Nanobody variants against a Rhodococcus SnoaL-like domain-containing protein

Target, a SnoaL-like domain-containing protein from an unclassified Rhodococcus: MMTVPSSVTRLEAAINSHNAEEIAACFSLDYVSEVPQYPVRNFIGRETVERNWTKLLARTPDLRARVLRSAINGGEVWSEWEMEGSTTDGAPAVIAGPVIWRTDADGLISWARFYLDPVTSDPTPLP

Starting nanobody, numbered sequentially along the chain: EVQLVESGGGLVQAGGSLRLSCVASGISVSTSALAWYRQPPGNERDWVATILLGLTAYADSVKGRFTVSRDNAKNTLYLQMNSLEPEDTATYYCWDPRRNIWGQGTLVTVSS

Computed backbone of the complex, before any changes:
Amino acid sequence: MMTVPSSVTRLEAAINSHNAEEIAACFSLDYVSEVPQYPVRNFIGRETVERNWTKLLARTPDLRARVLRSAINGGEVWSEWEMEGSTTDGAPAVIAGPVIWRTDADGLISWARFYLDPVTSDPTPLP
Amino acid sequence: EVQLVESGGGLVQAGGSLRLSCVASGISVSTSALAWYRQPPGNERDWVATILLGLTAYADSVKGRFTVSRDNAKNTLYLQMNSLEPEDTATYYCWDPRRNIWGQGTLVTVSS
Repeated sequence: MMTVPSSVTRLEAAINSHNAEEIAACFSLDYVSEVPQYPVRNFIGRETVERNWTKLLARTPDLRARVLRSAINGGEVWSEWEMEGSTTDGAPAVIAGPVIWRTDADGLISWARFYLDPVTSDPTPLP
Repeated sequence: EVQLVESGGGLVQAGGSLRLSCVASGISVSTSALAWYRQPPGNERDWVATILLGLTAYADSVKGRFTVSRDNAKNTLYLQMNSLEPEDTATYYCWDPRRNIWGQGTLVTVSS
């Protein structure tokens, strides 16, 4: 039996439907989004989820998302994602990384930390 | 250990103002997401406002009347409530969404 949390499968399906409204419906009204590596990308609210995904889907109309694994830890849902597609100029776009979230009593994502980053073929050395 | 302690509730006449405080320990209000919720008598908790770094967001029912802010030196979150109405009567809670930690609440009663 698969133990994938339902919030994970709902979001994966919503992303692959390419419908920003359905994606936003996976999140609570008061949703808090943290992006620890890029704090300027932090935001609050379901309406911003919809706006951000509308822009992303427009830039990457063939985007496909895939959850590689997931786990539950102390009320948090952890999942590992890969997203791939092409930008409108034809360049490949691959994004990968883990995401950590909590759901509210209605099963909606109410808080998340996103650690997604572009995958590059150029192996730039770390400092 | 994270703790959130609300204060500043009380009885206020409609049209009046009140400022609530939430003193935090175990986390820094300057870098943490923190929220205000309220629970009207006999009802579920409703979101009021959230602050994260320089970002703020408000429920439609309180926009323009309520302001969330913080004092980093006192590690305290505030909710300034203006133009209070009887429907604002509730117990107000401070919440850390990352850790799912709530304060004890402070009662606000708005008389007509």

All structures and effects on binding are computed predictions rather than measurements.

(1) The first variant changes the nanobody's A to L at position 33 in CDR1 and T to N at position 50 in CDR2. The predicted verdict is a large loss. Originally, A33 only grazes target V32 and E34, while T50 packs against target I44. The variant has no reliable pose, but leucine may crowd the site, and asparagine may be too polar for I44. The starting design remains the parent sequence.

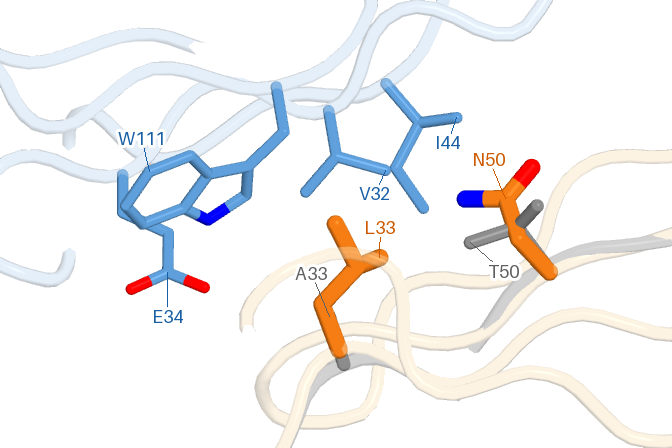
A to L at 33 and T to N at 50, overlaid on the parent pose near target V32, E34 and I44, with old side chains gray, new ones orange and target residues blue. Dashes in these pictures mark polar contacts in a single prediction; the text follows the consensus of the predictions, so the two can differ.

(2) For L to I at position 52 in CDR2 and N to D at position 100 in CDR3, the model indicates greatly impaired binding. The parent's L52 lies against target N42, and its N100 against target R102. Aspartate could in principle pair with that arginine, but no dependable pose emerges, leaving the cause unresolved. Neither mutation is kept.

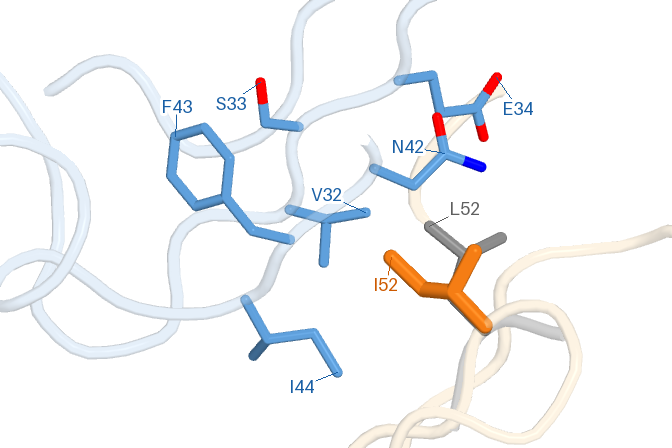
L to I at 52, with target E34, N42 and I44.

(3) Changing I to T at position 51 and L to F at position 53, both in CDR2, is expected to weaken binding. I51 has no steady target contact, and L53 only brushes target P39 and N42. The variant cannot be placed with confidence, and these sparse contacts do not explain the decline. The parent sequence stands.

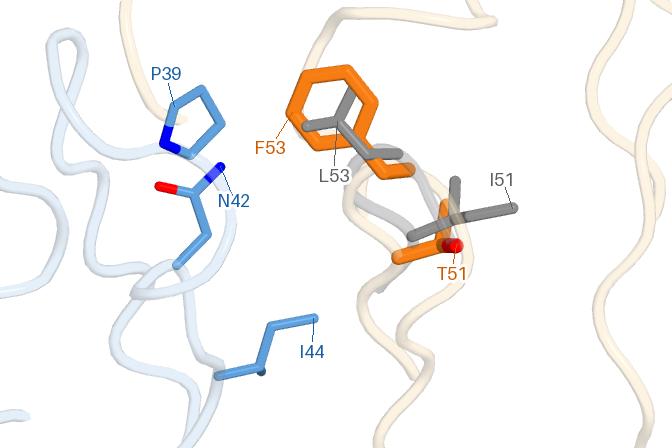
I to T at 51 and L to F at 53, with target P39, N42 and I44.

(4) With L to Y at position 53 and A to G at position 57 in CDR2, the variant is predicted to bind about as strongly as the parent sequence. Y53 skims target N42 and no longer touches P39. Glycine lacks the methyl group of A57, and packing against target I44 fades to a light touch. These small differences appear to be tolerated, but the mutations are not adopted.

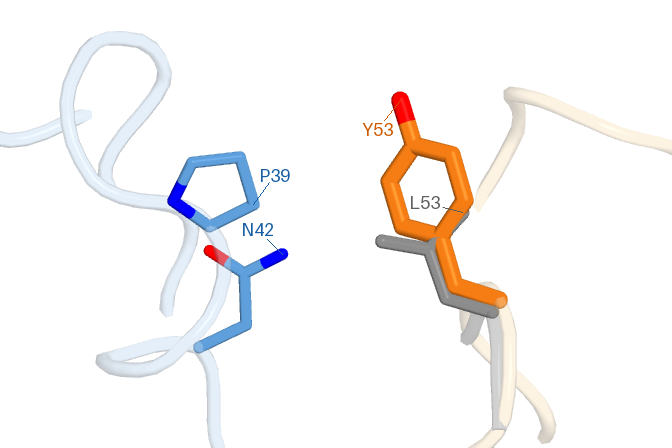
L to Y at 53, with target P39 and N42.

(5) The next variant combines L to S at position 52 with W to G at position 95 in CDR3. The computed result is a large loss. Serine removes most of the side chain that meets target N42. W95 hardly touches target D30, but its ring may support the nanobody's own structure. Without a trustworthy pose, these explanations remain tentative, and the variant is dropped.

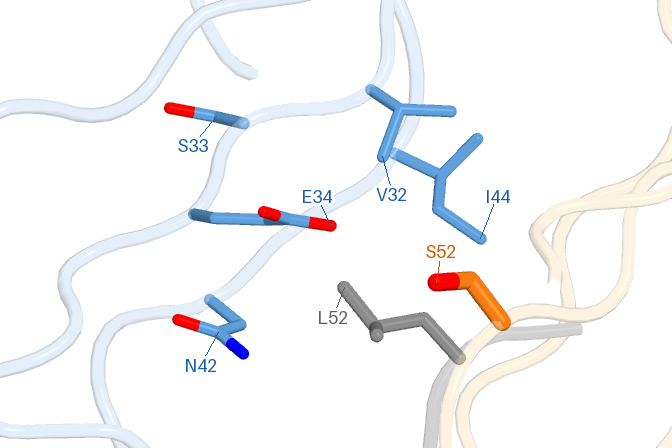
L to S at 52, with target E34, N42 and I44.

(6) Modelling L to F at position 55 and A to I at position 57, both in CDR2, gives severely impaired binding. In the parent sequence, L55 rests on target N42 and F43, and A57 on I44. An aromatic ring and a β-branched side chain may fit poorly together against this target loop, although no credible pose is available to show it. Both mutations are discarded.

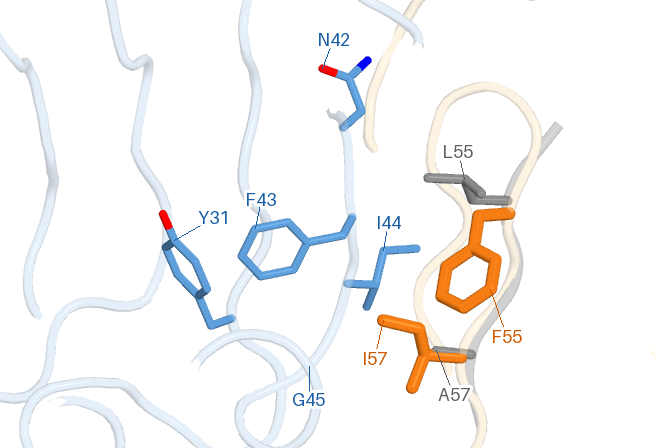
L to F at 55 and A to I at 57, overlaid on the parent pose near target N42, F43 and I44.

(7) Pairing L to S at position 52 with L to A at position 53 is expected to weaken binding sharply. Both leucines lie near target N42, and shortening them strips nonpolar surface from CDR2. No reliable pose results. Serine at 52 is shared with variant 5, which suggests, without isolating it, a need for bulk there. The parent sequence is unchanged.

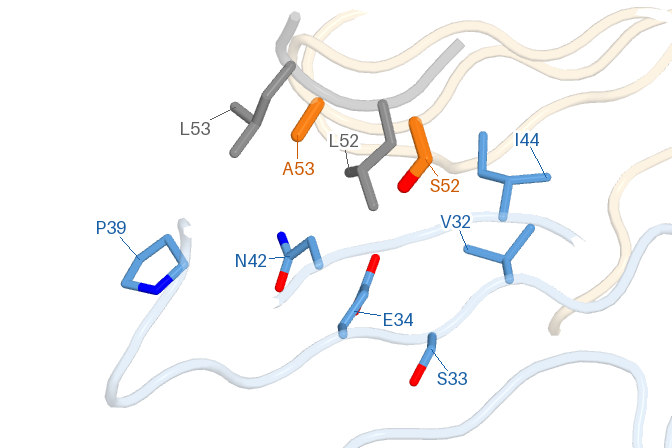
L to S at 52 and L to A at 53, with target P39, N42 and I44.

(8) The variant with L to D at position 53 and R to A at position 98 in CDR3 is predicted to bind more strongly than the parent sequence. D53 replaces a glancing contact with a hydrogen bond to target N42. A98 keeps the backbone hydrogen bond to target R102 and the packing against W111, while removing a positive charge from beside target R113. The new bond, reduced repulsion or both could account for the gain. This variant becomes the parent sequence.

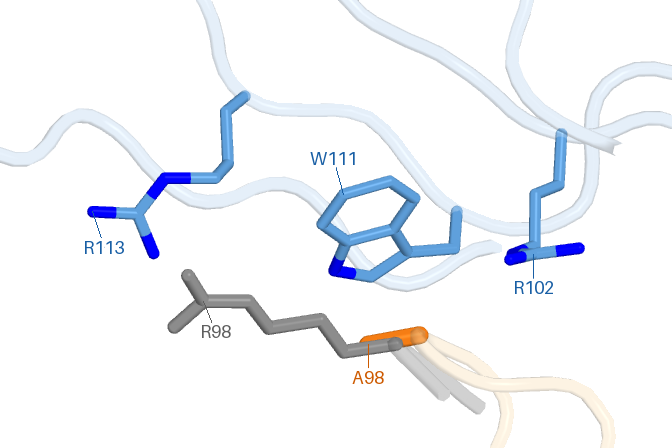
R to A at 98, with target R102, W111 and R113.

(9) L to I at position 52 is evaluated with A to R at position 98. The predicted verdict is a loss. In this parent, L52 reaches target E34, N42 and I44, whereas I52 misses E34. R98 again places like charge near target R113. Nanobody L55 also loses contact with target F43, and a new backbone hydrogen bond from P97 to target R102 apparently fails to compensate. The variant is set aside.

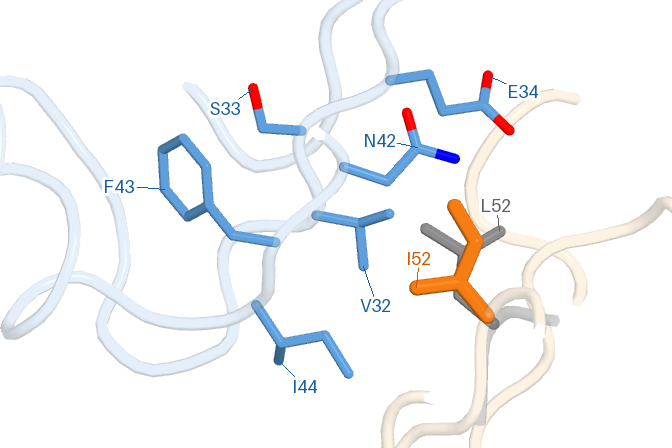
L to I at 52, with target E34, N42, F43 and I44.

(10) For T to I at position 50 and D to V at position 53, the model reports strongly impaired binding. I50 adds target V32 to the existing I44 contact, and framework W47 also reaches I44. V53 packs against target P39 and forms a backbone hydrogen bond with N42. Losing the aspartate side chain may matter, but the contacts do not explain so large a decline. Neither mutation is retained.

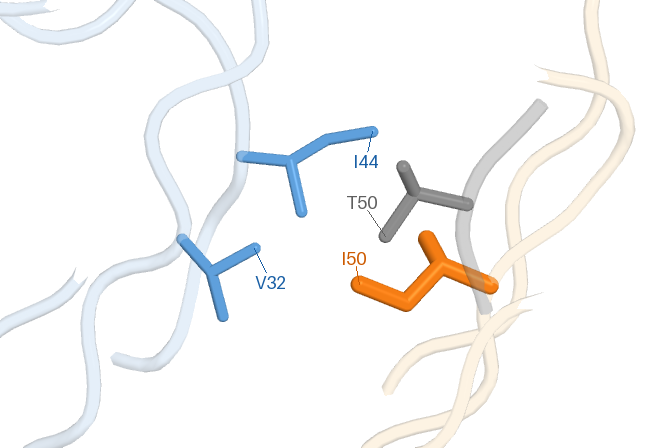
T to I at 50, with target V32 and I44.

(11) Changing A to M at position 57 and P to Y at position 97 in CDR3 is expected to improve binding. The flexible M57 extends across target I44 and G45, and L55 gains contact with I44. P97 only grazes the target in this parent, whereas Y97 packs against D30, V32 and W111 and hydrogen bonds to both the side chain and backbone of D30. Tyrosine plausibly suits this patch by offering a ring to the nonpolar residues and a hydroxyl to the acid. The individual contributions are not separated, and both mutations enter the parent sequence.

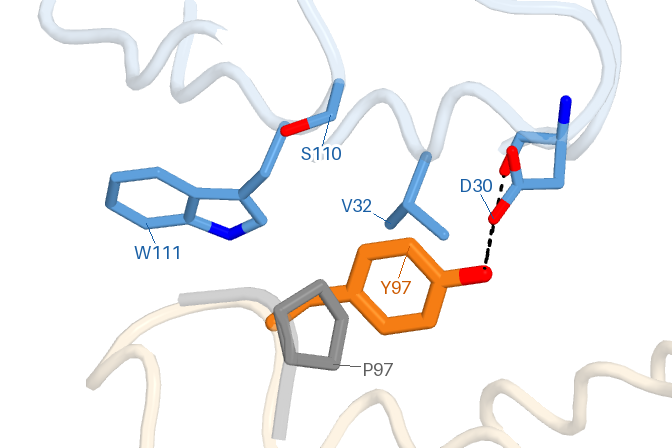
P to Y at 97, with target D30, V32 and W111.

(12) With L to F at position 52 and N to Q at position 100, modelled binding is stronger than that of the parent sequence. L52 contacts target N42 and I44, while the broader F52 covers V32, E34 and N42. The longer Q100 stays against target R102 and adds a hydrogen bond to the backbone of T103. L55 gains contact with target N42, although Y97 gives up its bond to the D30 backbone. Wider packing and the added bond may both help, and the pair is carried forward.

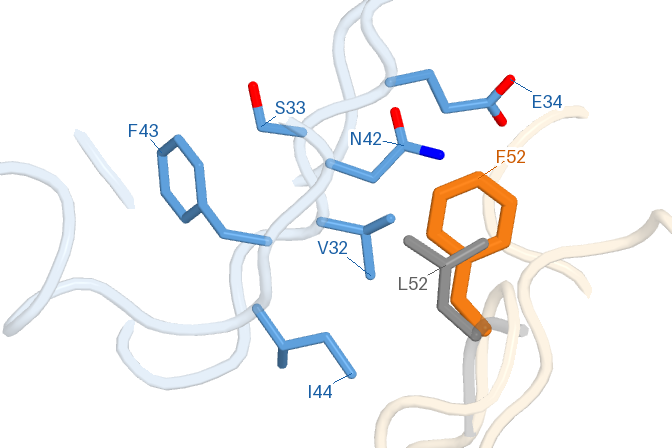
L to F at 52, with target V32, E34, N42 and I44.

(13) The next variant carries L to I at position 55 and Y to L at position 97. The computed outcome is a large loss. L55 spans target N42, F43 and I44, but its isomer I55 touches only I44, suggesting that shape matters here. L97 keeps target V32 and W111 but loses both the packing and the hydrogen bond at D30. The parent sequence is retained.

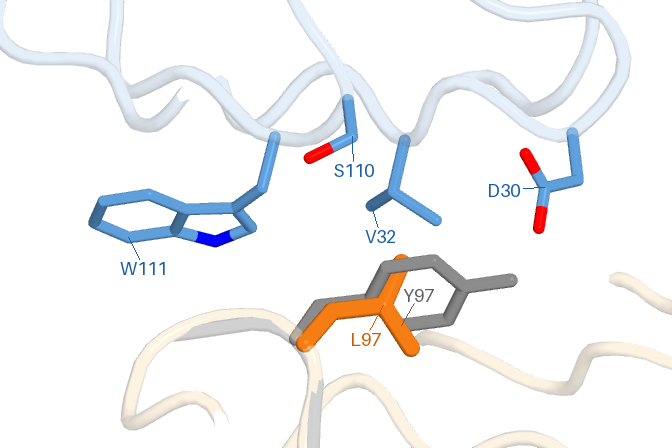
Y to L at 97, with target D30, V32 and W111.

(14) The model predicts greatly impaired binding for F to R at position 52 with Y to E at position 97. Charged side chains replace two rings that pack against target V32, and E97 could also repel target D30. These are inferences from the parent, since the variant has no dependable pose. It is not carried forward.

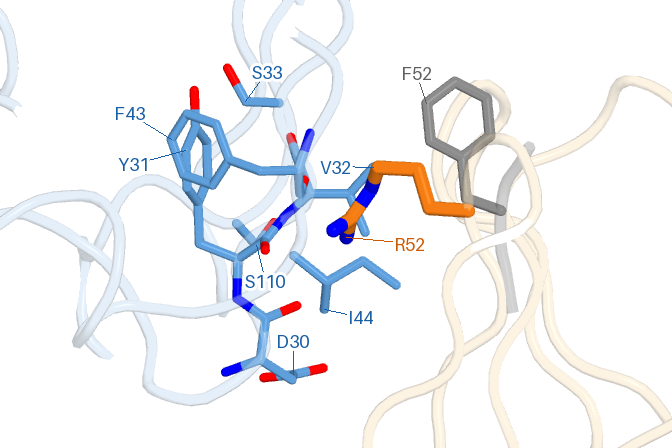
F to R at 52, overlaid on the parent pose near target D30, V32 and I44.

(15) F to I at position 52 together with A to R at position 98 is expected to weaken binding. I52 contacts target V32 and I44 but gives up E34 and N42. R98 forms a salt bridge with target E76, yet still lies near the positive R113. As in variant 9, altered packing and repulsion are both possible causes. The parent sequence stays.

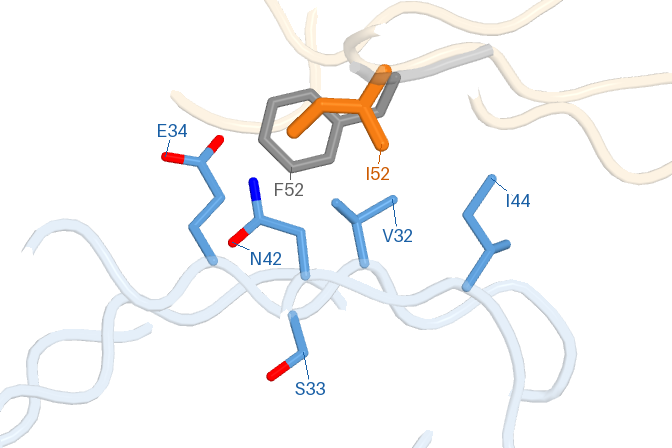
F to I at 52, with target V32, E34, N42 and I44.

(16) The variant with A to S at position 33 and Y to F at position 97 is predicted to bind far less strongly than the parent sequence. S33 keeps its contact with target V32 and adds a hydrogen bond to E34. F97 preserves the ring's packing but has no hydroxyl to bond with target D30. That missing bond is a likely cause, though position 33 also changes and framework W47 loses contact with target L29. Neither mutation is kept.

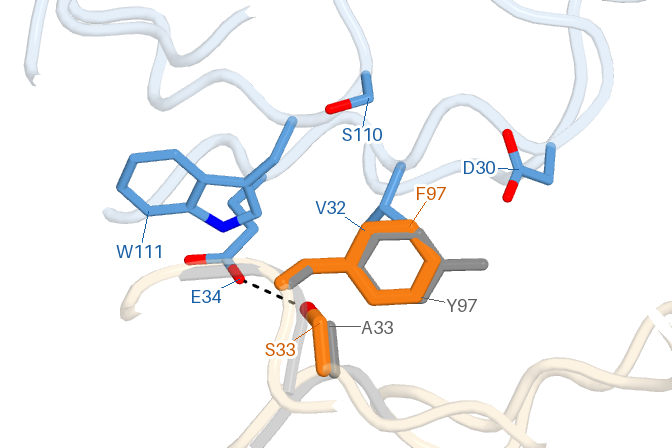
A to S at 33 and Y to F at 97, with target D30, V32, E34 and W111.

(17) Y to I at position 97 is evaluated with A to R at position 98. The predicted verdict is a large loss. I97 retains only target W111, giving up D30 and V32. R98 keeps the R102 and W111 contacts and forms a salt bridge with target E76, which apparently cannot offset the missing tyrosine. The parent sequence is unchanged.

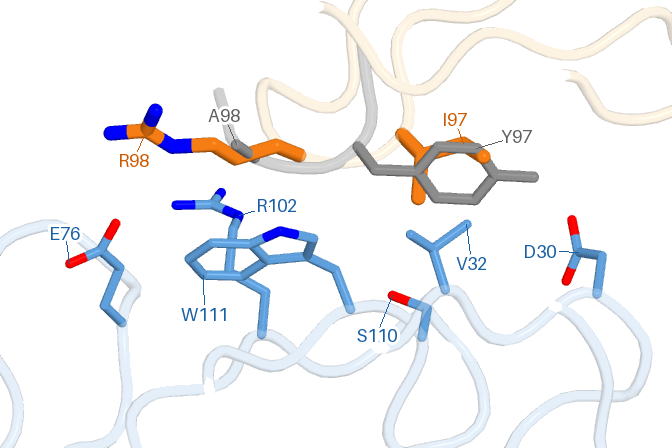
Y to I at 97 and A to R at 98, with target D30, V32, E76 and W111.

The best design overall is variant 12, which accumulates F52, D53, M57, Y97, A98 and Q100. It has a confidently modelled interface and is predicted to bind far better than the starting nanobody.

Final sequence: EVQLVESGGGLVQAGGSLRLSCVASGISVSTSALAWYRQPPGNERDWVATIFDGLTMYADSVKGRFTVSRDNAKNTLYLQMNSLEPEDTATYYCWDYARQIWGQGTLVTVSS

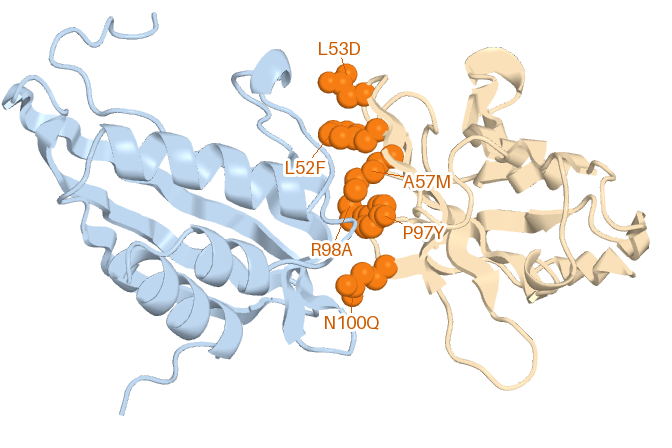
The final complex, with the target pale blue, the nanobody pale orange and side chains that differ from the start as orange spheres.

Against this target, the predictions favor a nanobody that grips D30 and the nearby strands while covering the loop from N42 to G45, although paired mutations leave each residue's share uncertain. In CDR3, they favor tyrosine at 97, with its ring against target V32 and W111 and its hydroxyl at D30, which framework Y37 and W47 also contact. A small, uncharged residue at 98 preserves the backbone bond to target R102, and glutamine at 100 reaches the T103 backbone. In CDR2, the preferred set is threonine at 50, an aromatic ring at 52, aspartate at 53 to bond with target N42, leucine at 55, and flexible methionine at 57 over target I44 and G45.

The predictions disfavor variants that replace Y97, restore arginine at 98 near target R113, put serine or arginine at 52, or introduce β-branched side chains at 52, 55 or 57. Extra packing or an added salt bridge does not by itself ensure stronger predicted binding.